Biochemist: The target is a DNA polymerase beta domain protein region from Fusobacteriaceae, with this sequence: MTLETFKNILIAENIFEKYKIDKIGIFGSTARGEDGKDIDVLVEDTDYKKWINLKKEFEEKTNISLDIMIEKYANPIVLMRAKKEIVYVTKYS

The starting antibody Fv, numbered sequentially along its heavy (HC) and light (LC) chains, is: VH: EVQLEESGPELVRPGTSVKISCKASGYTFTDYIIGWVKQRPGHGFEWIGDIYPGSGLITNNEKFRGKAILTADTSSSTAYMQLSSLTSEDSAVYFCARSKLNDEDEEYWGQGTSVTVSS VL: DIVLTQAAFSNPVTLGASASISCRSSKSLLSSNGETRFYWYLQKPGQSPQLLIYQVSNRYSGAPDRFSGSGSGTDFTLRISRVEAEDVGVYYCAQEYDGPRTFGGGTKLEIK

Co-folded model of the target and the binder:
């Protein structure tokens, strides 16, 4: 799944409003413009139950793995590498 | 019926490790979060961490990083917590729980596992 | 970490009277989506905690209707109307909105 397709699905499924999300950070192969079966995302809200529900809904609908990293709980080295390639998406951009 | 069955009481020596089990039944183990809490007399409850067996996502209390290791075995529907480098401060009752994820979900608690660290 | 503060003891109440238990959070628990993951539990001696109230005011399945929760932001209250002998125990508030999940120190309900 490409970054543009991912963003379009989030908008079409009203994900930003449903889960009260301002932005989602995308990193890894999807952020580099690759098409794959895994999407790596960085989020700030520590409400991990919200993110588990999002993961379940997205994977059920798309069969694409959504790998969610919560900034506060992330490995610092992995986080630093992710931030170097991060692309943020919002419902407006 | 949903049940969480914890392993039996542990009497252990300082400096050793212990592994507590939480056997889940009556529901799809990978669909829900298992949380672990510590209760000492006079200290109330301390959250240790949560594990989501469906993905292996773990959220730990920083106070327990390096002390507690959470794992899950989906083939046996069993969550585990290993406590390392035991001291008298680790003597407590440890609960596993399936917390509400959504409004329609029910919450379930294990019976508690007593750990006593004595020389 | 978010600290939840409770008094260790309630004022003793007579059977059938109302009781209130307060919990104060060191930080506002109001999320941007309007949800507040704030809970009340009752623990009787030798038992696991039992959930009474979730999301501030929602009565958990099987909790008697004489239990009600209220509050917002930093100040929360559990009210027990028509206190019964079976209500004796330690009441804990809990939150899982921000940072590590935390619990209040517990308030023991006493009947005089």

Structural biologist: All structures and binding effects here are computed, not measured in a laboratory.

Biochemist: What does HC D50T+S55Q do?

Structural biologist: It is predicted to boost binding greatly and becomes the baseline. Both positions are in CDR-H2. HC S55 only rests against target K55, whereas glutamine hydrogen-bonds to it, packs on target D67 and bonds to the backbone of target I68. HC T50 gives up aspartate's hydrogen bond and most of its packing with target Y48. Glutamine's reach to the target strand plausibly helps, though the two effects cannot be separated.

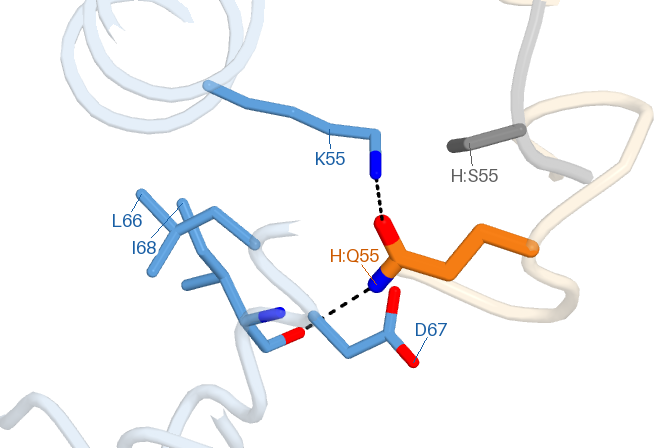
HC S55Q near target K55, D67 and I68, with the old side chain gray, the new one orange and target residues blue. In every panel, a dashed line is a polar contact in that particular model; a bond that most other predictions lack is treated as absent in the text.

Biochemist: What about HC T50D+N102D?

Structural biologist: That is predicted to be severely damaging, with no reliable bound structure. In the baseline, HC N102 in CDR-H3 hydrogen-bonds to target N53, and aspartate cannot donate such a bond. Since the starting design accommodates HC D50, I suspect N102D, but neither mutation is isolated.

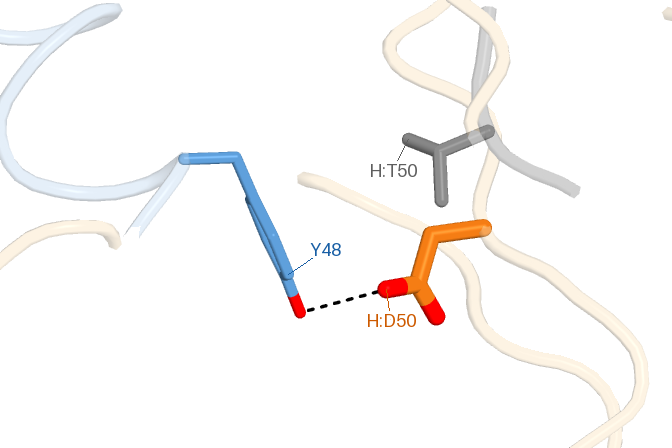
HC T50D beside target Y48.

Biochemist: How does HC L101G + LC R101Y fare?

Structural biologist: It is predicted to destabilize the complex sharply. Glycine removes the CDR-H3 leucine that packs on target K49 and I52, and may loosen the loop. Replacing LC R101 in CDR-L3 removes a positive charge near target K49, but any relief is insufficient, and the binder's placement becomes uncertain.

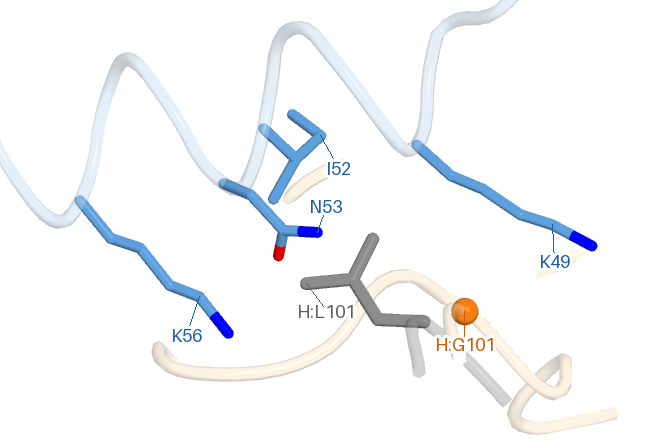
HC L101G with target K49, I52, N53 and K56.

Biochemist: And HC T59W + LC P100W?

Structural biologist: The pair is predicted to be very harmful. HC T59 in CDR-H2 and LC P100 in CDR-L3 both pack against target Y48 and Y73. No convincing complex emerges, perhaps because two tryptophans overfill that shared space.

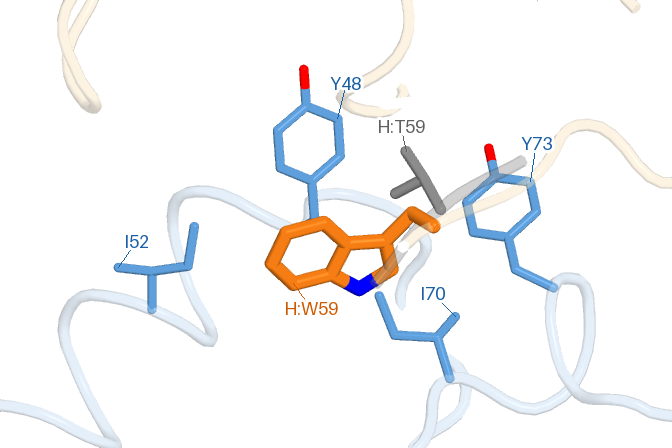
HC T59W with target Y48, I52, I70 and Y73.

Biochemist: What happens with HC L101F + LC E96P?

Structural biologist: The effect is predicted to be strongly deleterious, leaving the binding mode unresolved. LC E96 in CDR-L3 forms a salt bridge with target K49 and a hydrogen bond with target Y48, and proline can supply neither. Phenylalanine may also fit poorly where HC L101 meets target K49 and I52.

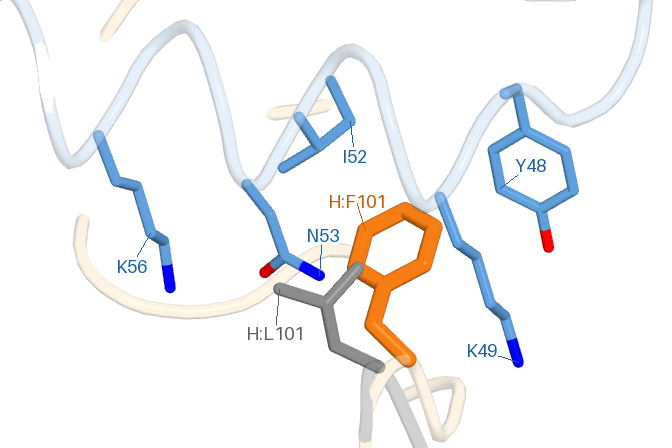
HC L101F, laid onto the baseline pose, near target K49, I52 and N53.

Biochemist: What of HC Y32Q+N102F?

Structural biologist: This candidate is predicted to diminish binding drastically, and it has no dependable pose. Phenylalanine cannot reproduce the hydrogen bond from HC N102 to target N53. HC Y32 only grazes target K56, though its ring might support the shape of CDR-H1.

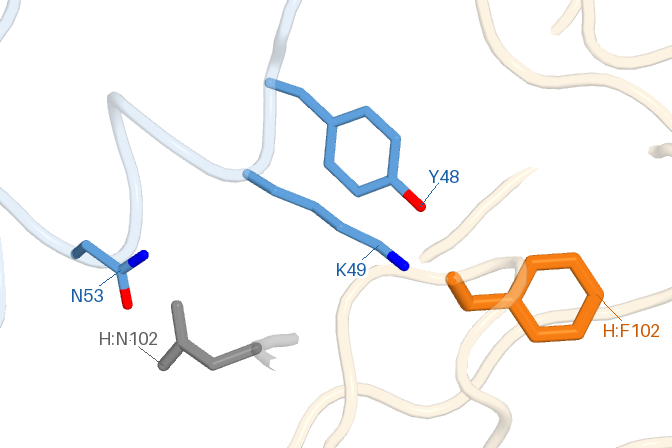
HC N102F, laid onto the baseline pose, near target K49 and N53.

Biochemist: How about LC S32A+R37D, in CDR-L1?

Structural biologist: They are predicted to be highly damaging. LC S32 hardly contacts target K20, but LC R37 forms a salt bridge with target D47. Aspartate would put like charges together, which may explain why no clear binding arrangement remains.

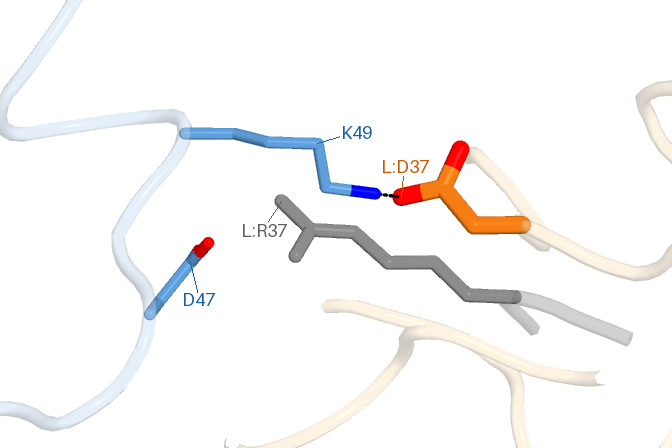
LC R37D near target D47 and K49.

Biochemist: What comes of HC D31S+K100L?

Structural biologist: This pair is predicted to be beneficial and joins the baseline. HC 31 in CDR-H1 and HC 100 in CDR-H3 keep their hydrogen bonds to target K56 and K49, respectively, because both use the backbone. Elsewhere, HC T50 gains packing on target Y48 and HC L57 on target I70, while HC Q55 loses its hydrogen bond to target K55. Removing a lysine near a lysine-rich helix may help, but the contacts give no clear explanation.

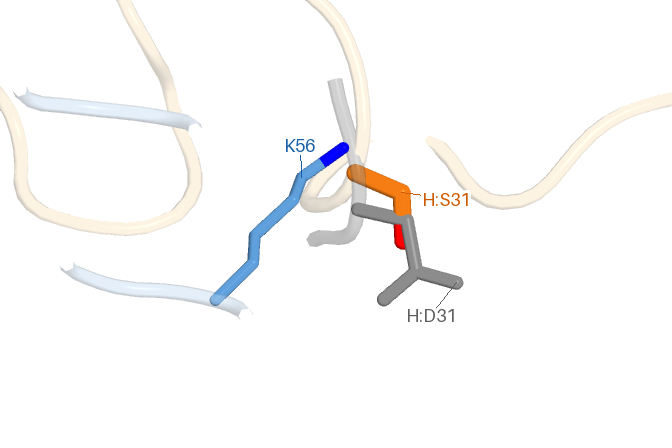
HC D31S beside target K56.

Biochemist: From there, what does HC L100Y+L101Q do?

Structural biologist: It is predicted to destabilize the complex substantially. HC Y100 retains the backbone bond to target K49. HC Q101 still packs on that lysine and adds a hydrogen bond to target N53, but loses leucine's contact with target I52. The polar bond may be a poor trade for hydrophobic packing, or the tyrosine may be costly.

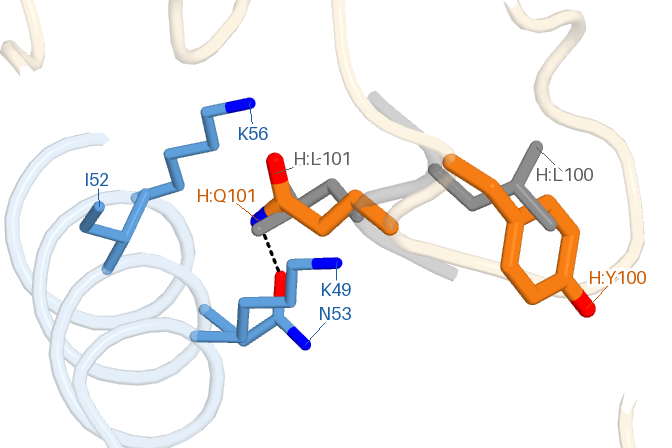
HC L100Y+L101Q with target K49, I52, N53 and K56.

Biochemist: And HC S31Q + LC R37Y?

Structural biologist: Together they are predicted to be very harmful, and the binder finds no trustworthy position. Glutamine could in principle keep the backbone bond of HC S31 to target K56. Tyrosine, however, cannot replace the charge of LC R37, which pairs with target D47 while packing on target K49. That seems the likelier cost.

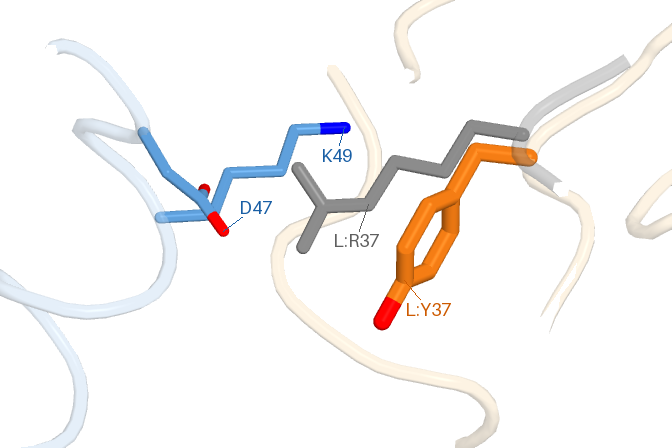
LC R37Y near target D47 and K49.

Biochemist: How does HC N102W + LC Y39R turn out?

Structural biologist: It is predicted to be severely deleterious, with no well-defined complex. A bulky ring replaces the small amide that bonds to target N53. Arginine also brings positive charge to a spot where LC Y39 brushes target K49. Either crowding or repulsion could be responsible.

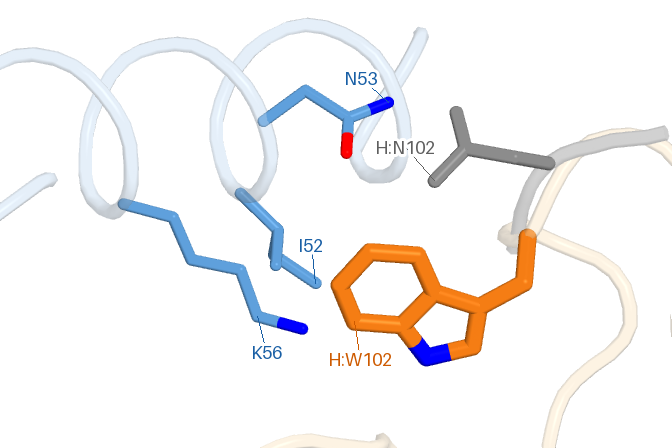
HC N102W, laid onto the baseline pose, near target I52, N53 and K56.

Biochemist: What about HC Q55N+L100Y?

Structural biologist: These are predicted to diminish binding greatly. HC Q55 packs on target K55, D67 and I68 and bonds to the I68 backbone. Asparagine is one carbon shorter and may not reach, though the pose is too uncertain to tell. HC L100Y also appears in an earlier unfavorable candidate, so it may share the blame.

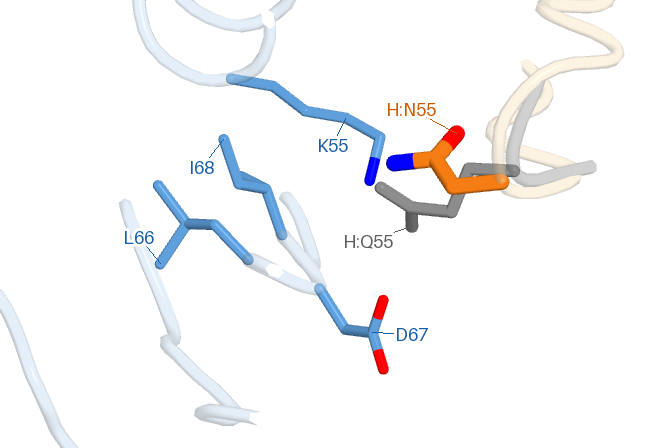
HC Q55N near target K55, D67 and I68.

Biochemist: What is the effect of HC T59A + LC G99D?

Structural biologist: The combination is predicted to be advantageous, making it the new baseline. LC G99 in CDR-L3 scarcely meets target T46 and Y73, whereas aspartate packs on T46, hydrogen-bonds to Y73 and forms a salt bridge with target K72. The smaller HC A59 still packs on target Y48 and Y73. HC T50 gains a hydrogen bond to target Y48 as LC E96 loses one. The new charge pair is an appealing explanation, but alanine may contribute too.

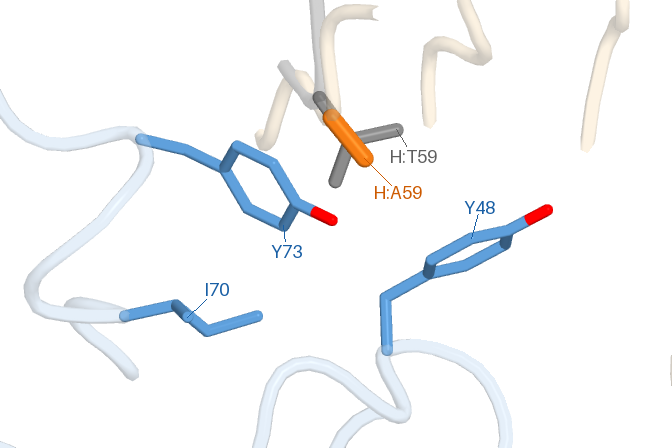
HC T59A with target Y48, I70 and Y73.

Biochemist: And HC S31D+L101I?

Structural biologist: That is predicted to be neutral, so the baseline stays. HC D31 keeps the backbone bond to target K56. HC I101 touches target K49 and I52 more lightly than leucine does, yet remains a similarly sized hydrophobe, which may be enough.

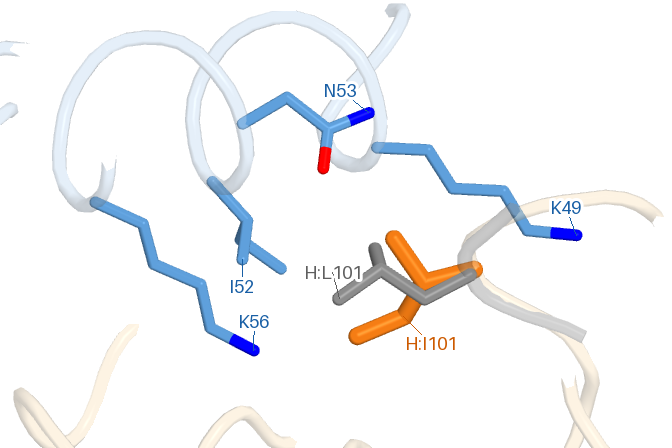
HC L101I with target K49, I52, N53 and K56.

Biochemist: What does HC A59L + LC S32P bring?

Structural biologist: It is predicted to be strongly damaging. HC L59 still packs on target Y48 and Y73, and neither residue at LC 32 contacts the target consistently. Elsewhere some contacts appear, but HC Y52 loses packing on target K56 and HC Q55 on target K55. Leucine may displace CDR-H2, or proline may distort CDR-L1; the contacts do not settle it.

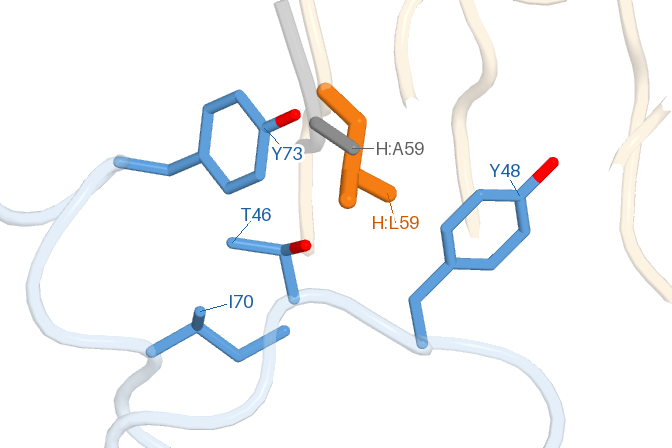
HC A59L with target T46, Y48, I70 and Y73.

Biochemist: How about HC Y52M + LC Y39F?

Structural biologist: This is predicted to destabilize the complex considerably. The HC Y52 ring in CDR-H2 spans target I52, K55 and K56, while methionine keeps only I52. HC Q55 also loses packing on target D67, and LC F39 lacks tyrosine's faint contact with target K49. A broad ring probably suits the lysines' hydrocarbon stems better, though the LC mutation may matter too.

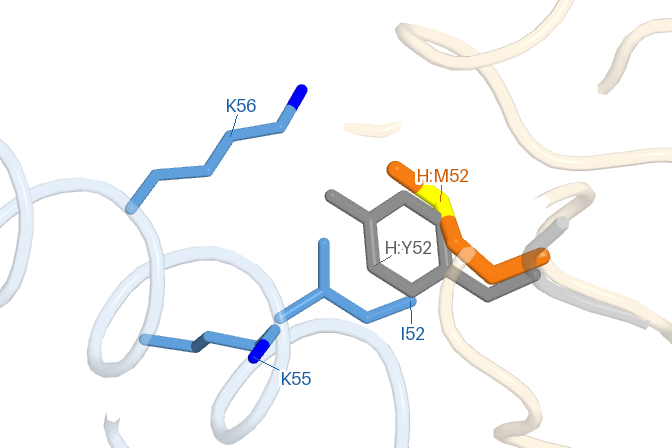
HC Y52M with target I52, K55 and K56.

Biochemist: Which design comes out best overall?

Structural biologist: The one carrying HC D31S+D50T+S55Q+T59A+K100L and LC G99D. It is predicted to bind far better than the start, with a confidently modelled interface. Its sequence is: VH: EVQLEESGPELVRPGTSVKISCKASGYTFTSYIIGWVKQRPGHGFEWIGTIYPGQGLIANNEKFRGKAILTADTSSSTAYMQLSSLTSEDSAVYFCARSLLNDEDEEYWGQGTSVTVSS VL: DIVLTQAAFSNPVTLGASASISCRSSKSLLSSNGETRFYWYLQKPGQSPQLLIYQVSNRYSGAPDRFSGSGSGTDFTLRISRVEAEDVGVYYCAQEYDDPRTFGGGTKLEIK

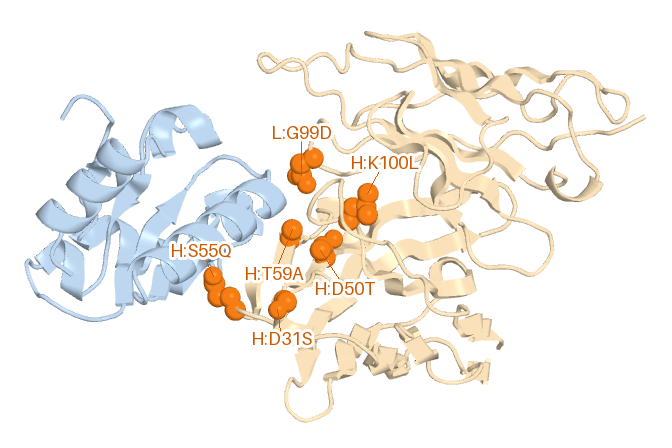
The whole final complex, with the target pale blue, the binder pale orange and side chains that differ from the start as orange spheres.

Biochemist: So what does this target want from a binder?

Structural biologist: The predictions favor close packing along the target helix from Y48 to K56: an aromatic ring at HC 52, leucine or isoleucine at HC 101, and small residues at HC 50 and 59 against target Y48. They favor glutamine at HC 55 to reach the target I68 backbone, and asparagine at HC 102 for target N53. Charges should be complementary, with LC R37 facing target D47, LC E96 facing target K49 and LC D99 facing target K72. HC 31 and 100 bond through the backbone; serine or aspartate suits the former, and the best design has leucine at the latter.

The predictions disfavor bulk at HC 59 and 102, tyrosine at HC 100, glycine, glutamine or phenylalanine at HC 101, shortening HC Q55, and breaking the salt bridges. Because every candidate changes two residues, each single-position preference remains an inference.